A binder that settles on a protein surface of mixed oily and charged side chains has a chemical problem to solve: it must cover nonpolar groups closely while leaving the charges either in water or beside a suitable partner. Here that surface belongs to an HNH nuclease from Methylobacterium, possibly just one domain of it, and the binder is a helical miniprotein of 84 residues. Structures and outcomes alike come from computational comparisons of predicted complexes, with nothing measured.

Target sequence: MAAARTPRAKRPDEMTRFRAWLTANGAEVLAPTNPYEVVRFRGSQGVSIIYRSDTKPISRMTGQAAEALATFRRGEAMRFVPATGKTAPAKIEPIVRALLERDGPTCFYCDAPFSETLPPTREHLLSRTHSGPDHIANQALACQPCNLKAGHLSLVEKIRLRDRLRAERSAS

Starting binder: MQKYYDKLFEIVRAAVKGNKEEAVELLEDFMKFIGKNKDKNGKLFNPDKTEKQYKKFLKKFEKALDKKKPSAENVFLAILEFLA

Computed backbone of the complex, before any changes:
């Protein structure tokens, strides 16, 4: 694990201070994946990286890295809004990924787009109490509010719920 | 892809209402739809059925529709199992 920080300077070098600044402003400093990554961090726009080469201490910067470094060098603050649960591919269960590919990123019932605040949940169209199979064709993605409304409804009731919710969305 | 479930639910609606001829027509339309869209169904529905397989299924499907109160769940499941 351990970040590959350059240790042992009497005073912290610029990149050590930059990593501290990133953390203080809400970014998550990540472990490098190879020796040419000087800084790797997760910020507002996902992962950003500062690279070095054999001859240049900074050879390339990705994502927010250039903006962040410039702001740090001006002595200014920069807020990195989401610290957790935001961008990085959380481990998505294979079945949820398959359902997203199949159905797109909207709720099966209300058609609202999934987001960080409205994540997908798995829904069985025929519930197990109605002998519904565990097959992916009997599954869909629903937002949590709709999943709760659907609960243990019969298939006819789920169809009616979906029709109602979609009609309400179209009428807006 | 939710379009597939829109069509499947129309079949179930017709079946529950006792509209047997309509349910069969909607099933045939669904089969054509999934056949035309094989690459987009995510390999959930296998439309490559022989005529013999389809006629055998259709007999079972129509028999399920001839009951006093057709079961939405049984109709839905029968279609899914046929197309799995």
């Amino acid at each position: 694990m351990a970040a590959a920080r350059t240790p042992r300077a009497k005073r912290p070098d610029e990149m050590t201070r930059f990593r501290a600044w990133l953390t203080a402003n809400g970014a998550e400093v990540l472990a490098p994946t190879n020796p040419y990554e000087v800084v790797r961090f997760r910020g507002s726009q996902g992962v950003s990286i500062i690279y070095r080469s054999d001859t240049k201490p900074i050879s390339r910067m990705t994502g927010q890295a250039a903006e962040a470094l410039a702001t740090f060098r001006r002595g200014e603050a920069m807020r990195f809004v989401p610290a957790t649960g935001k961008t990085a591919p959380a481990k998505i269960e294979p079945i949820v990924r398959a359902l997203l590919e199949r159905d797109g990123p909207t709720c099966f019932y209300c058609d609202a787009p999934f987001s960080e605040t409205l994540p997908p949940t798995r829904e069985h169209l025929l519930s197990r109490t109605h002998s519904g199979p565990d097959h992916i064709a009997n599954q869909a993605l629903a937002c949590q509010p709709c999943n709760l409304k659907a609960g243990h409804l019969s298939l006819v009731e789920k169809i009616r719920l979906r029709d109602r919710l979609r009609a309400e969305r179209s009428a807006s | 892809m939710q379009k597939y479930y829109d069509k499947l639910f129309e079949i179930v609606r017709a079946a529950v209402k006792g509209n047997k001829e309509e349910a069969v027509e909607l099933l045939e339309d669904f089969m054509k739809f999934i056949g035309k869209n094989k690459d987009k169904n995510g390999k959930l529905f296998n439309p490559d059925k022989t005529e013999k397989q389809y006629k055998k299924f259709l007999k079972k499907f129509e028999k399920a529709l001839d009951k006093k109160k057709p079961s939405a769940e049984n109709v839905f499941l029968a279609i899914l199992e046929f197309l799995a």

In the starting model, binder helix 1 lies along the target's Phe108 and Ile159 and reaches its charged Arg102, Arg162 and Asp163. Helix 3 approaches the target's Ile136, and helix 5 covers its Leu125, Leu126 and Leu155. Every mutation is in the binder, and each candidate is built from and compared with the running best, initially this starting design.

We begin with Phe9Val, in helix 1, where the phenylalanine rests against the target's Phe108 and Ile159. The variant is predicted to engage the target about as strongly as the running best does. Valine keeps Ile159 but loses Phe108, while binder Gln2 gains hydrogen bonds to the target's backbone. Such adjustments may offset the missing ring. A tie is not carried forward, so Phe9 stays.

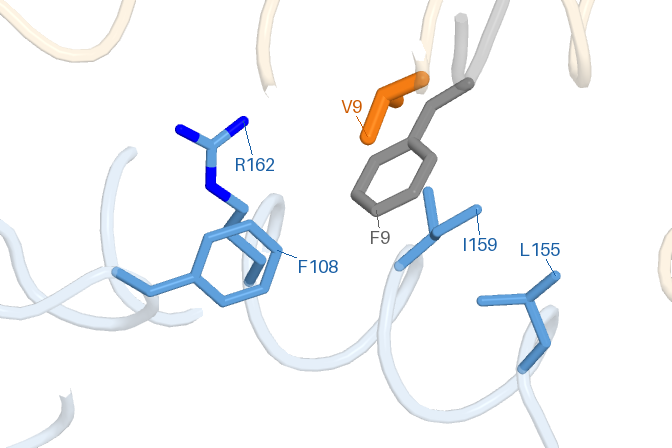
Phe9Val near the target's Phe108, Leu155, Ile159 and Arg162, with the old side chain gray, the new one orange and target residues blue, as in all the close-ups. Dashes in these pictures mark polar contacts in a single prediction; the text counts only contacts that most of the models share.

One helical turn along, Val12Ala changes another residue that leans on the target's Ile159. If the binder is edited this way, it is expected to bind less strongly. Alanine only grazes Ile159, probably because a lone methyl group cannot fill the space that a branched side chain does.

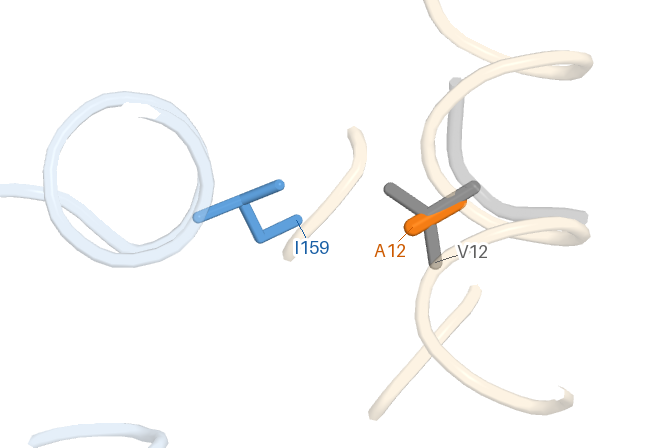
Val12Ala beside the target's Ile159.

The next candidate combines Gln2Glu and Phe9Ala. Gln2, in the opening loop, sits against the target's Asp103 and Phe108 and hydrogen-bonds to Arg162 and Arg166, while Phe9 covers Phe108 and Ile159. With both installed, the model predicts an inferior binder. Glu2 makes no lasting contact, and Ala9 retains only Ile159. Neither residue now touches Phe108, a plausible cost, but we cannot divide the blame between them.

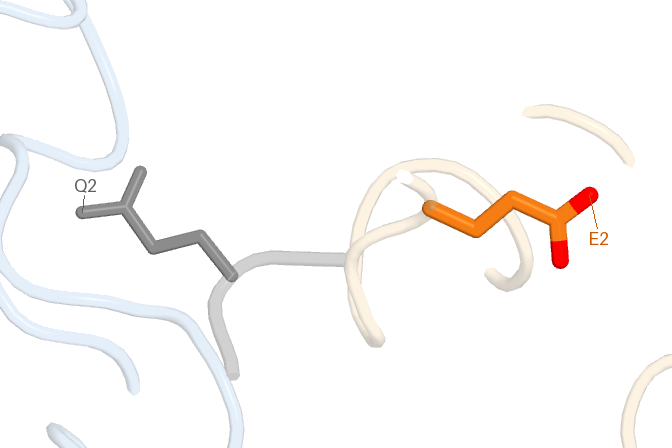
Gln2Glu, with the old binder overlaid on the new pose and no target residue near enough to draw.

In helix 3, Leu44Ala replaces a leucine that lies against the target's Arg102 and Ile136. This variant is computed to engage the target less strongly than the running best. Alanine holds on to neither partner, and a new hydrogen bond from binder Tyr5 to the backbone of target Gln139 does not compensate. Arginine has a hydrocarbon stem beneath its charge, so the leucine probably shields nonpolar surface on both residues.

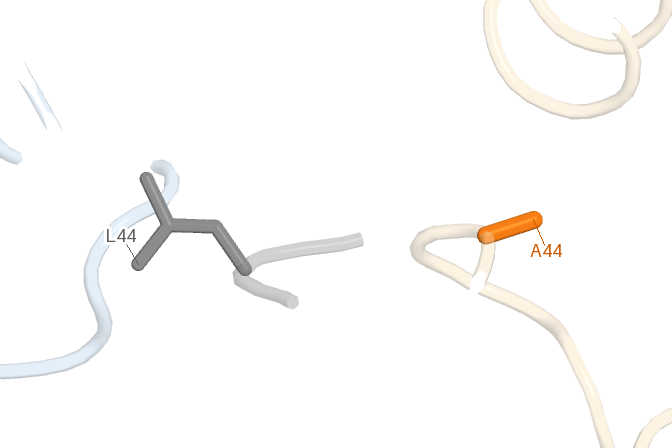
Leu44Ala, with the old binder overlaid on the new pose and no target residue within drawing range.

Leu44Asp puts a negative charge in place of that same leucine, next to the target's Arg102 and Ile136. Edited thus, the binder is predicted to bind more weakly. Aspartate touches Ile136 but forms no salt bridge with Arg102, and binder Val12 loses its contact with Ile159. Drawing a carboxylate out of water is costly, and here it seems to get little in return.

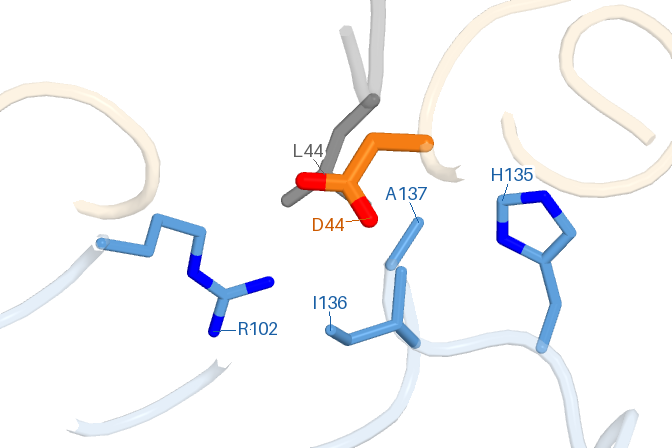
Leu44Asp among the target's Arg102, His135, Ile136 and Ala137.

Val16Ala and Phe76Asn arrive together. Val16, in helix 1, just brushes the target's Val156, while Phe76, in helix 5, nestles against Leu125, Leu126 and Leu155. With these mutations, the binder is expected to prove far inferior. The model finds no reliable placement for it, so there are no new contacts to read. Losing the ring is the natural suspect, although a double mutation cannot establish that.

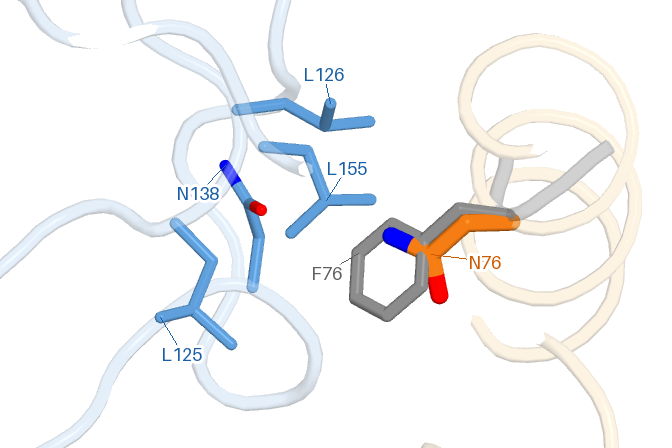
Phe76Asn with the target's Leu125, Leu126, Asn138 and Leu155.

Ala72Ile enlarges a helix 5 residue that only skims the target's Leu155 and Val156. The variant is modelled to engage the target about as strongly as the running best. Isoleucine settles against Val156, but neighbouring binder Glu73 loses both its packing on Leu155 and its hydrogen bond to that residue's backbone. The gain and the losses appear to cancel, and Ala72 stays.

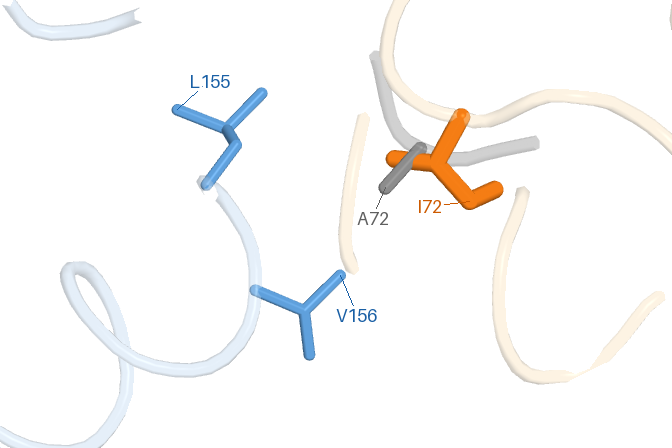
Ala72Ile beside the target's Leu155 and Val156.

Gln2Asp returns to the glutamine that touches the target's Asp103 and Phe108 and hydrogen-bonds to Arg162 and Arg166. If the binder is edited this way, it is predicted to bind about as strongly. Aspartate forms salt bridges with both arginines, but it gives up the packing and lies close to the target's Asp111, a like charge. Repulsion may consume the benefit, so consider every neighbour when placing a charge. Gln2 is retained.

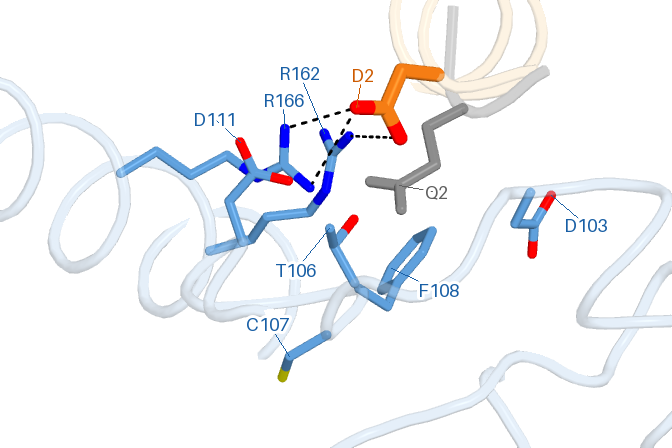
Gln2Asp with the target's Asp103, Phe108, Asp111, Arg162 and Arg166.

Now Phe76Asn is made alone, replacing the ring that sits on the target's Leu125, Leu126 and Leu155. With it installed, the prediction is a far inferior binder. Again the complex has no trustworthy arrangement, which shows that Val16Ala is not needed for the earlier collapse. A small polar amide is probably a poor cover for a patch of leucines, whose side chains offer it no hydrogen bonds.

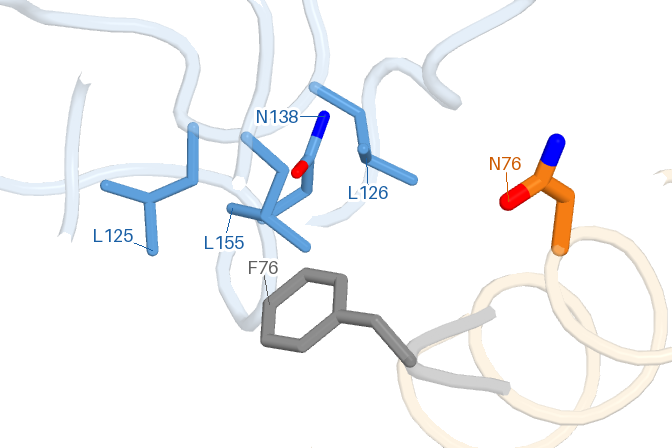
Phe76Asn, overlaid on the earlier design's pose, with the target's Leu125, Leu126, Asn138 and Leu155.

Arg13His alters the helix 1 residue that forms a salt bridge with the target's Asp163. The variant is predicted to engage the target less strongly than the running best. Histidine touches Ile159, but the salt bridge disappears, as does binder Val12's contact with Ile159. Being shorter and mostly uncharged at neutral pH, histidine is likely a poor partner for this aspartate.

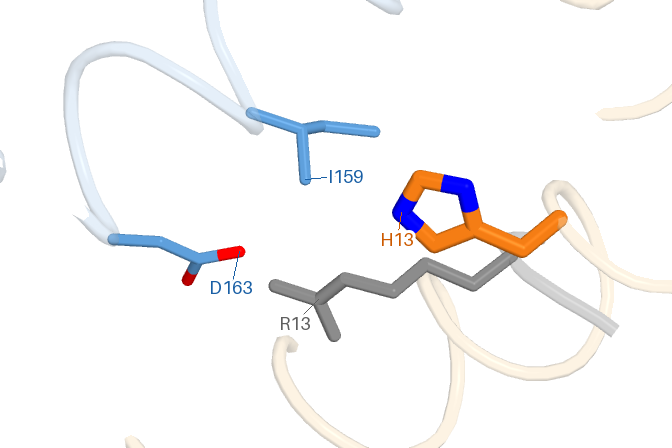
Arg13His near the target's Ile159 and Asp163.

In helix 5, Leu80Tyr replaces a leucine lying against the target's Ala137 and Asn138. So edited, the binder is expected to bind less strongly. Tyrosine keeps Ala137, reaches Pro133 and His135, and hydrogen-bonds to the histidine, while losing Asn138. These contacts do not readily explain the result, though the larger ring may fit this stretch of loop less comfortably.

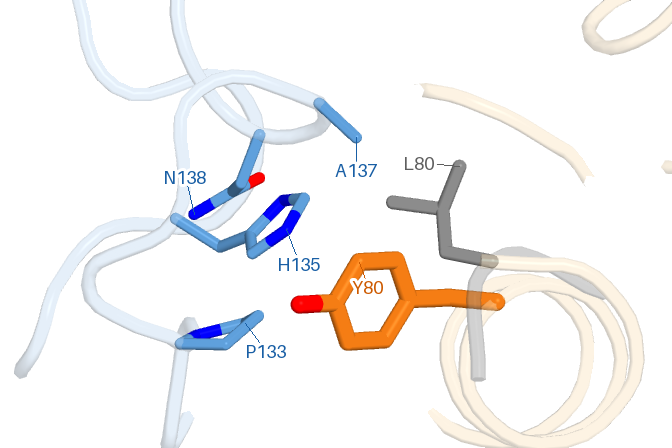
Leu80Tyr with the target's Pro133, His135, Ala137 and Asn138.

Arg13Lys revisits the arginine paired with the target's Asp163. With lysine installed, the model predicts a superior binder. The salt bridge survives, and the side chain also lies against Ile159. Histidine touches Ile159 too, so the advantage probably comes from combining that packing with a positive charge. This candidate becomes the running best.

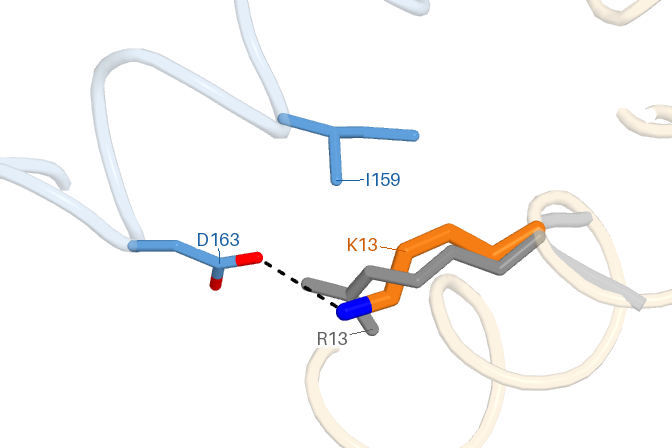
Arg13Lys near the target's Ile159 and Asp163.

Leu44Phe is next paired with Ala84Met. In the running best, Leu44 touches the target's Arg102, Ile136 and Ala137, while Ala84, at the end of the chain, scarcely meets His135. The double variant is computed to engage the target far more strongly. Phe44 lies against Glu101, Arg102 and Ile136, and Met84 reaches Pro133 and His135. Binder Lys43 also gains a salt bridge with Glu101, and binder Glu73 now touches His130. Broader nonpolar coverage is a plausible explanation, but neither mutation can be credited separately. Both are carried forward.

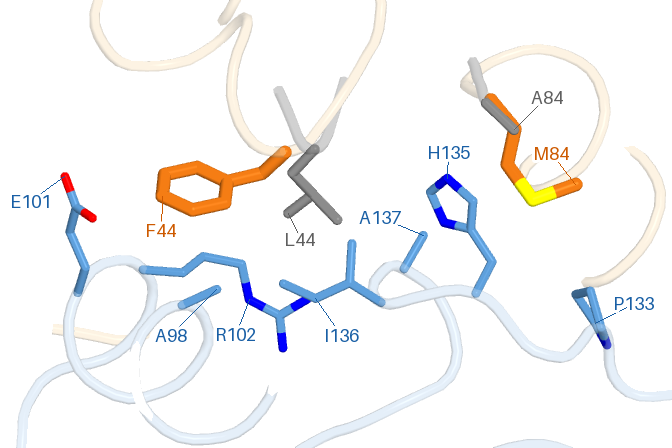
Leu44Phe and Ala84Met with the target's Glu101, Arg102, Pro133, His135 and Ile136.

On this new background, Phe76His exchanges the ring covering the target's Leu125, Leu126 and Leu155 for another aromatic ring. If edited this way, the binder is predicted to bind far less strongly. Histidine retains Leu126 and Leu155 but loses Leu125, and binder Tyr5 loses its hydrogen bond to Arg102. Binder Phe9 picks up Leu125 and Leu155 without rescuing the design. Together with the asparagine result, this suggests that the patch needs a large, nonpolar partner.

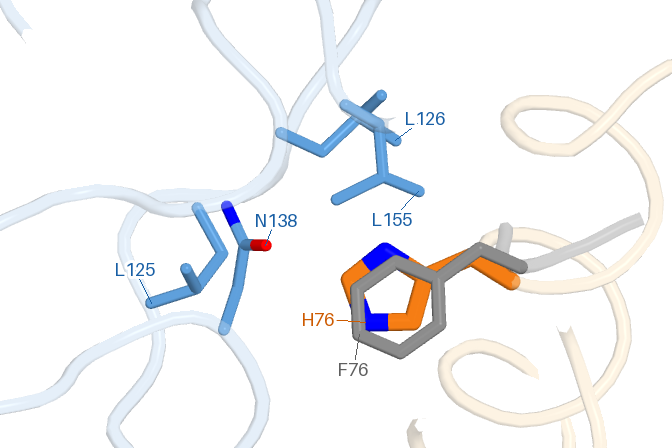
Phe76His with the target's Leu125, Leu126, Asn138 and Leu155.

Leu83Val shortens a helix 5 residue that has no persistent contact with the target. With it installed, the binder is expected to prove superior. Valine makes no lasting contact either, and the only other change is that binder Phe45 leaves the target's Ala137. The contacts do not explain the gain, which might arise within the binder itself. Val83 joins the running best.

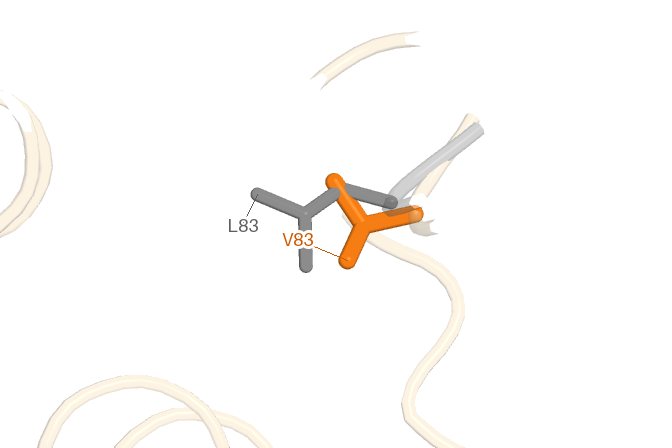
Leu83Val, with no target residue close enough to be drawn.

Phe44Met comes together with Leu80Trp. Phe44 rests on the target's Glu101, Arg102 and Ile136, and Leu80 on Ala137 and Asn138. This variant is predicted to engage the target far less strongly than the running best. Met44 keeps only Arg102, Trp80 keeps only Ala137, and the salt bridge from binder Lys43 to Glu101 is lost. Both new residues are hydrophobic, so shape is the likely difficulty, though either or both could be responsible.

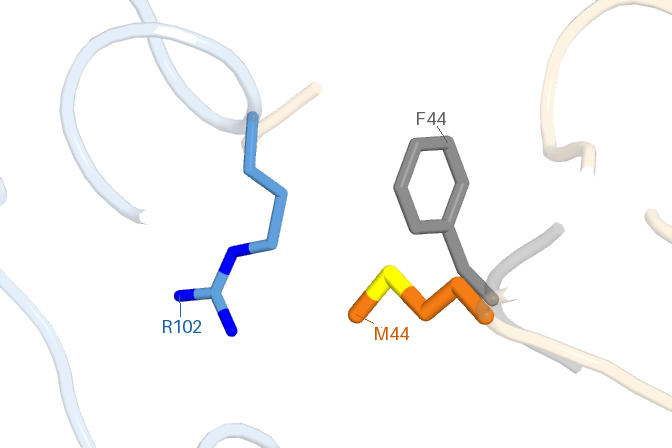
Phe44Met near the target's Arg102, with the old binder overlaid on the new pose.

Phe76His is now made with Val83 present, again replacing the ring on the target's Leu125, Leu126 and Leu155. The edited binder is computed to bind far more weakly. Histidine once more misses Leu125, and this time binder Phe44 slips from Glu101. The side effects differ between backgrounds while the local loss recurs, which points toward poor coverage of the leucines as the cause.

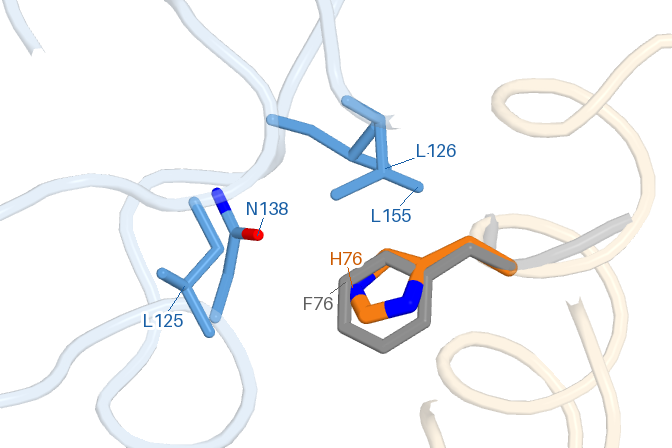
Phe76His in the Val83 background, with the target's Leu125, Leu126, Asn138 and Leu155.

Another candidate joins Lys59Glu to Phe76His. Lys59, in helix 4, has no regular partner on the target, whereas Phe76 covers Leu125, Leu126 and Leu155. With both installed, the model predicts a far inferior binder. Glu59 also finds no partner, and His76 again loses Leu125. Phe76His alone is enough for a drop of this kind, so we learn little about the charge reversal except that it provides no rescue.

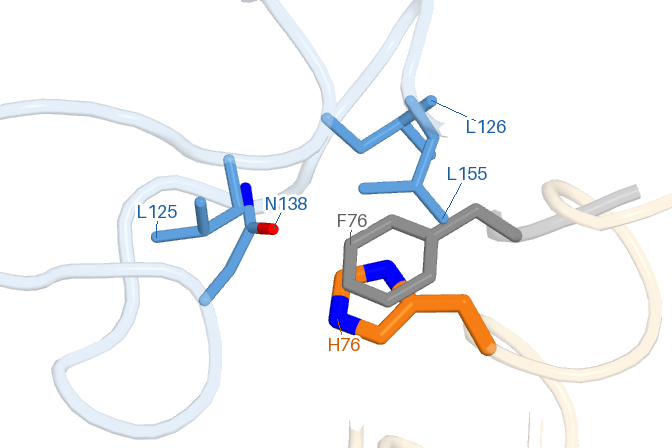
Phe76His in the candidate also carrying Lys59Glu, with the target's Leu125, Leu126, Asn138 and Leu155.

The best design overall carries Arg13Lys, Leu44Phe, Leu83Val and Ala84Met. It is predicted to bind far more strongly than the starting design, and its interface is modelled with confidence.

Final binder: MQKYYDKLFEIVKAAVKGNKEEAVELLEDFMKFIGKNKDKNGKFFNPDKTEKQYKKFLKKFEKALDKKKPSAENVFLAILEFVM

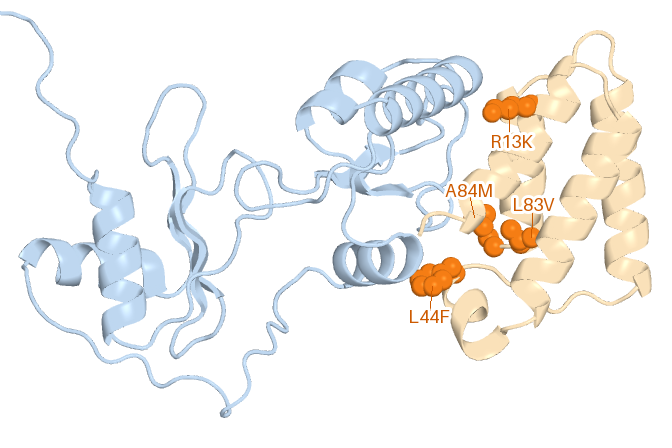
The whole final complex, with the target pale blue, the binder pale orange and the side chains that differ from the start as orange spheres.

Above all, the predictions favor a large nonpolar side chain at binder position 76, with phenylalanine covering the target's Leu125, Leu126 and Leu155. Around it, binder Glu73 hydrogen-bonds to the backbone of Leu155, Leu77 touches Leu126 and Pro133, and Leu80 fits against Ala137 and Asn138. Hydrophobic bulk is also favored at position 44, against the target's Arg102 and Ile136. The best combination has phenylalanine there and methionine at 84, over Pro133 and His135. Valine is preferred to leucine at 83, for reasons that remain unclear.

Along helix 1, the predictions favor valine over alanine at 12, against the target's Ile159, and lysine at 13, where it can both touch Ile159 and pair with Asp163. Binder Tyr5 contacts Arg102, Phe108 and Leu125, Asp6 pairs with Arg162, and Lys43 in helix 3 pairs with Glu101, although no candidate mutates those positions. There is some latitude for aspartate at 2, valine at 9 and isoleucine at 72. The predictions argue against polar residues at 76, alanine or aspartate at 44, histidine at 13, and bulky rings at 80, where the evidence is direct for tyrosine and only suggestive for tryptophan.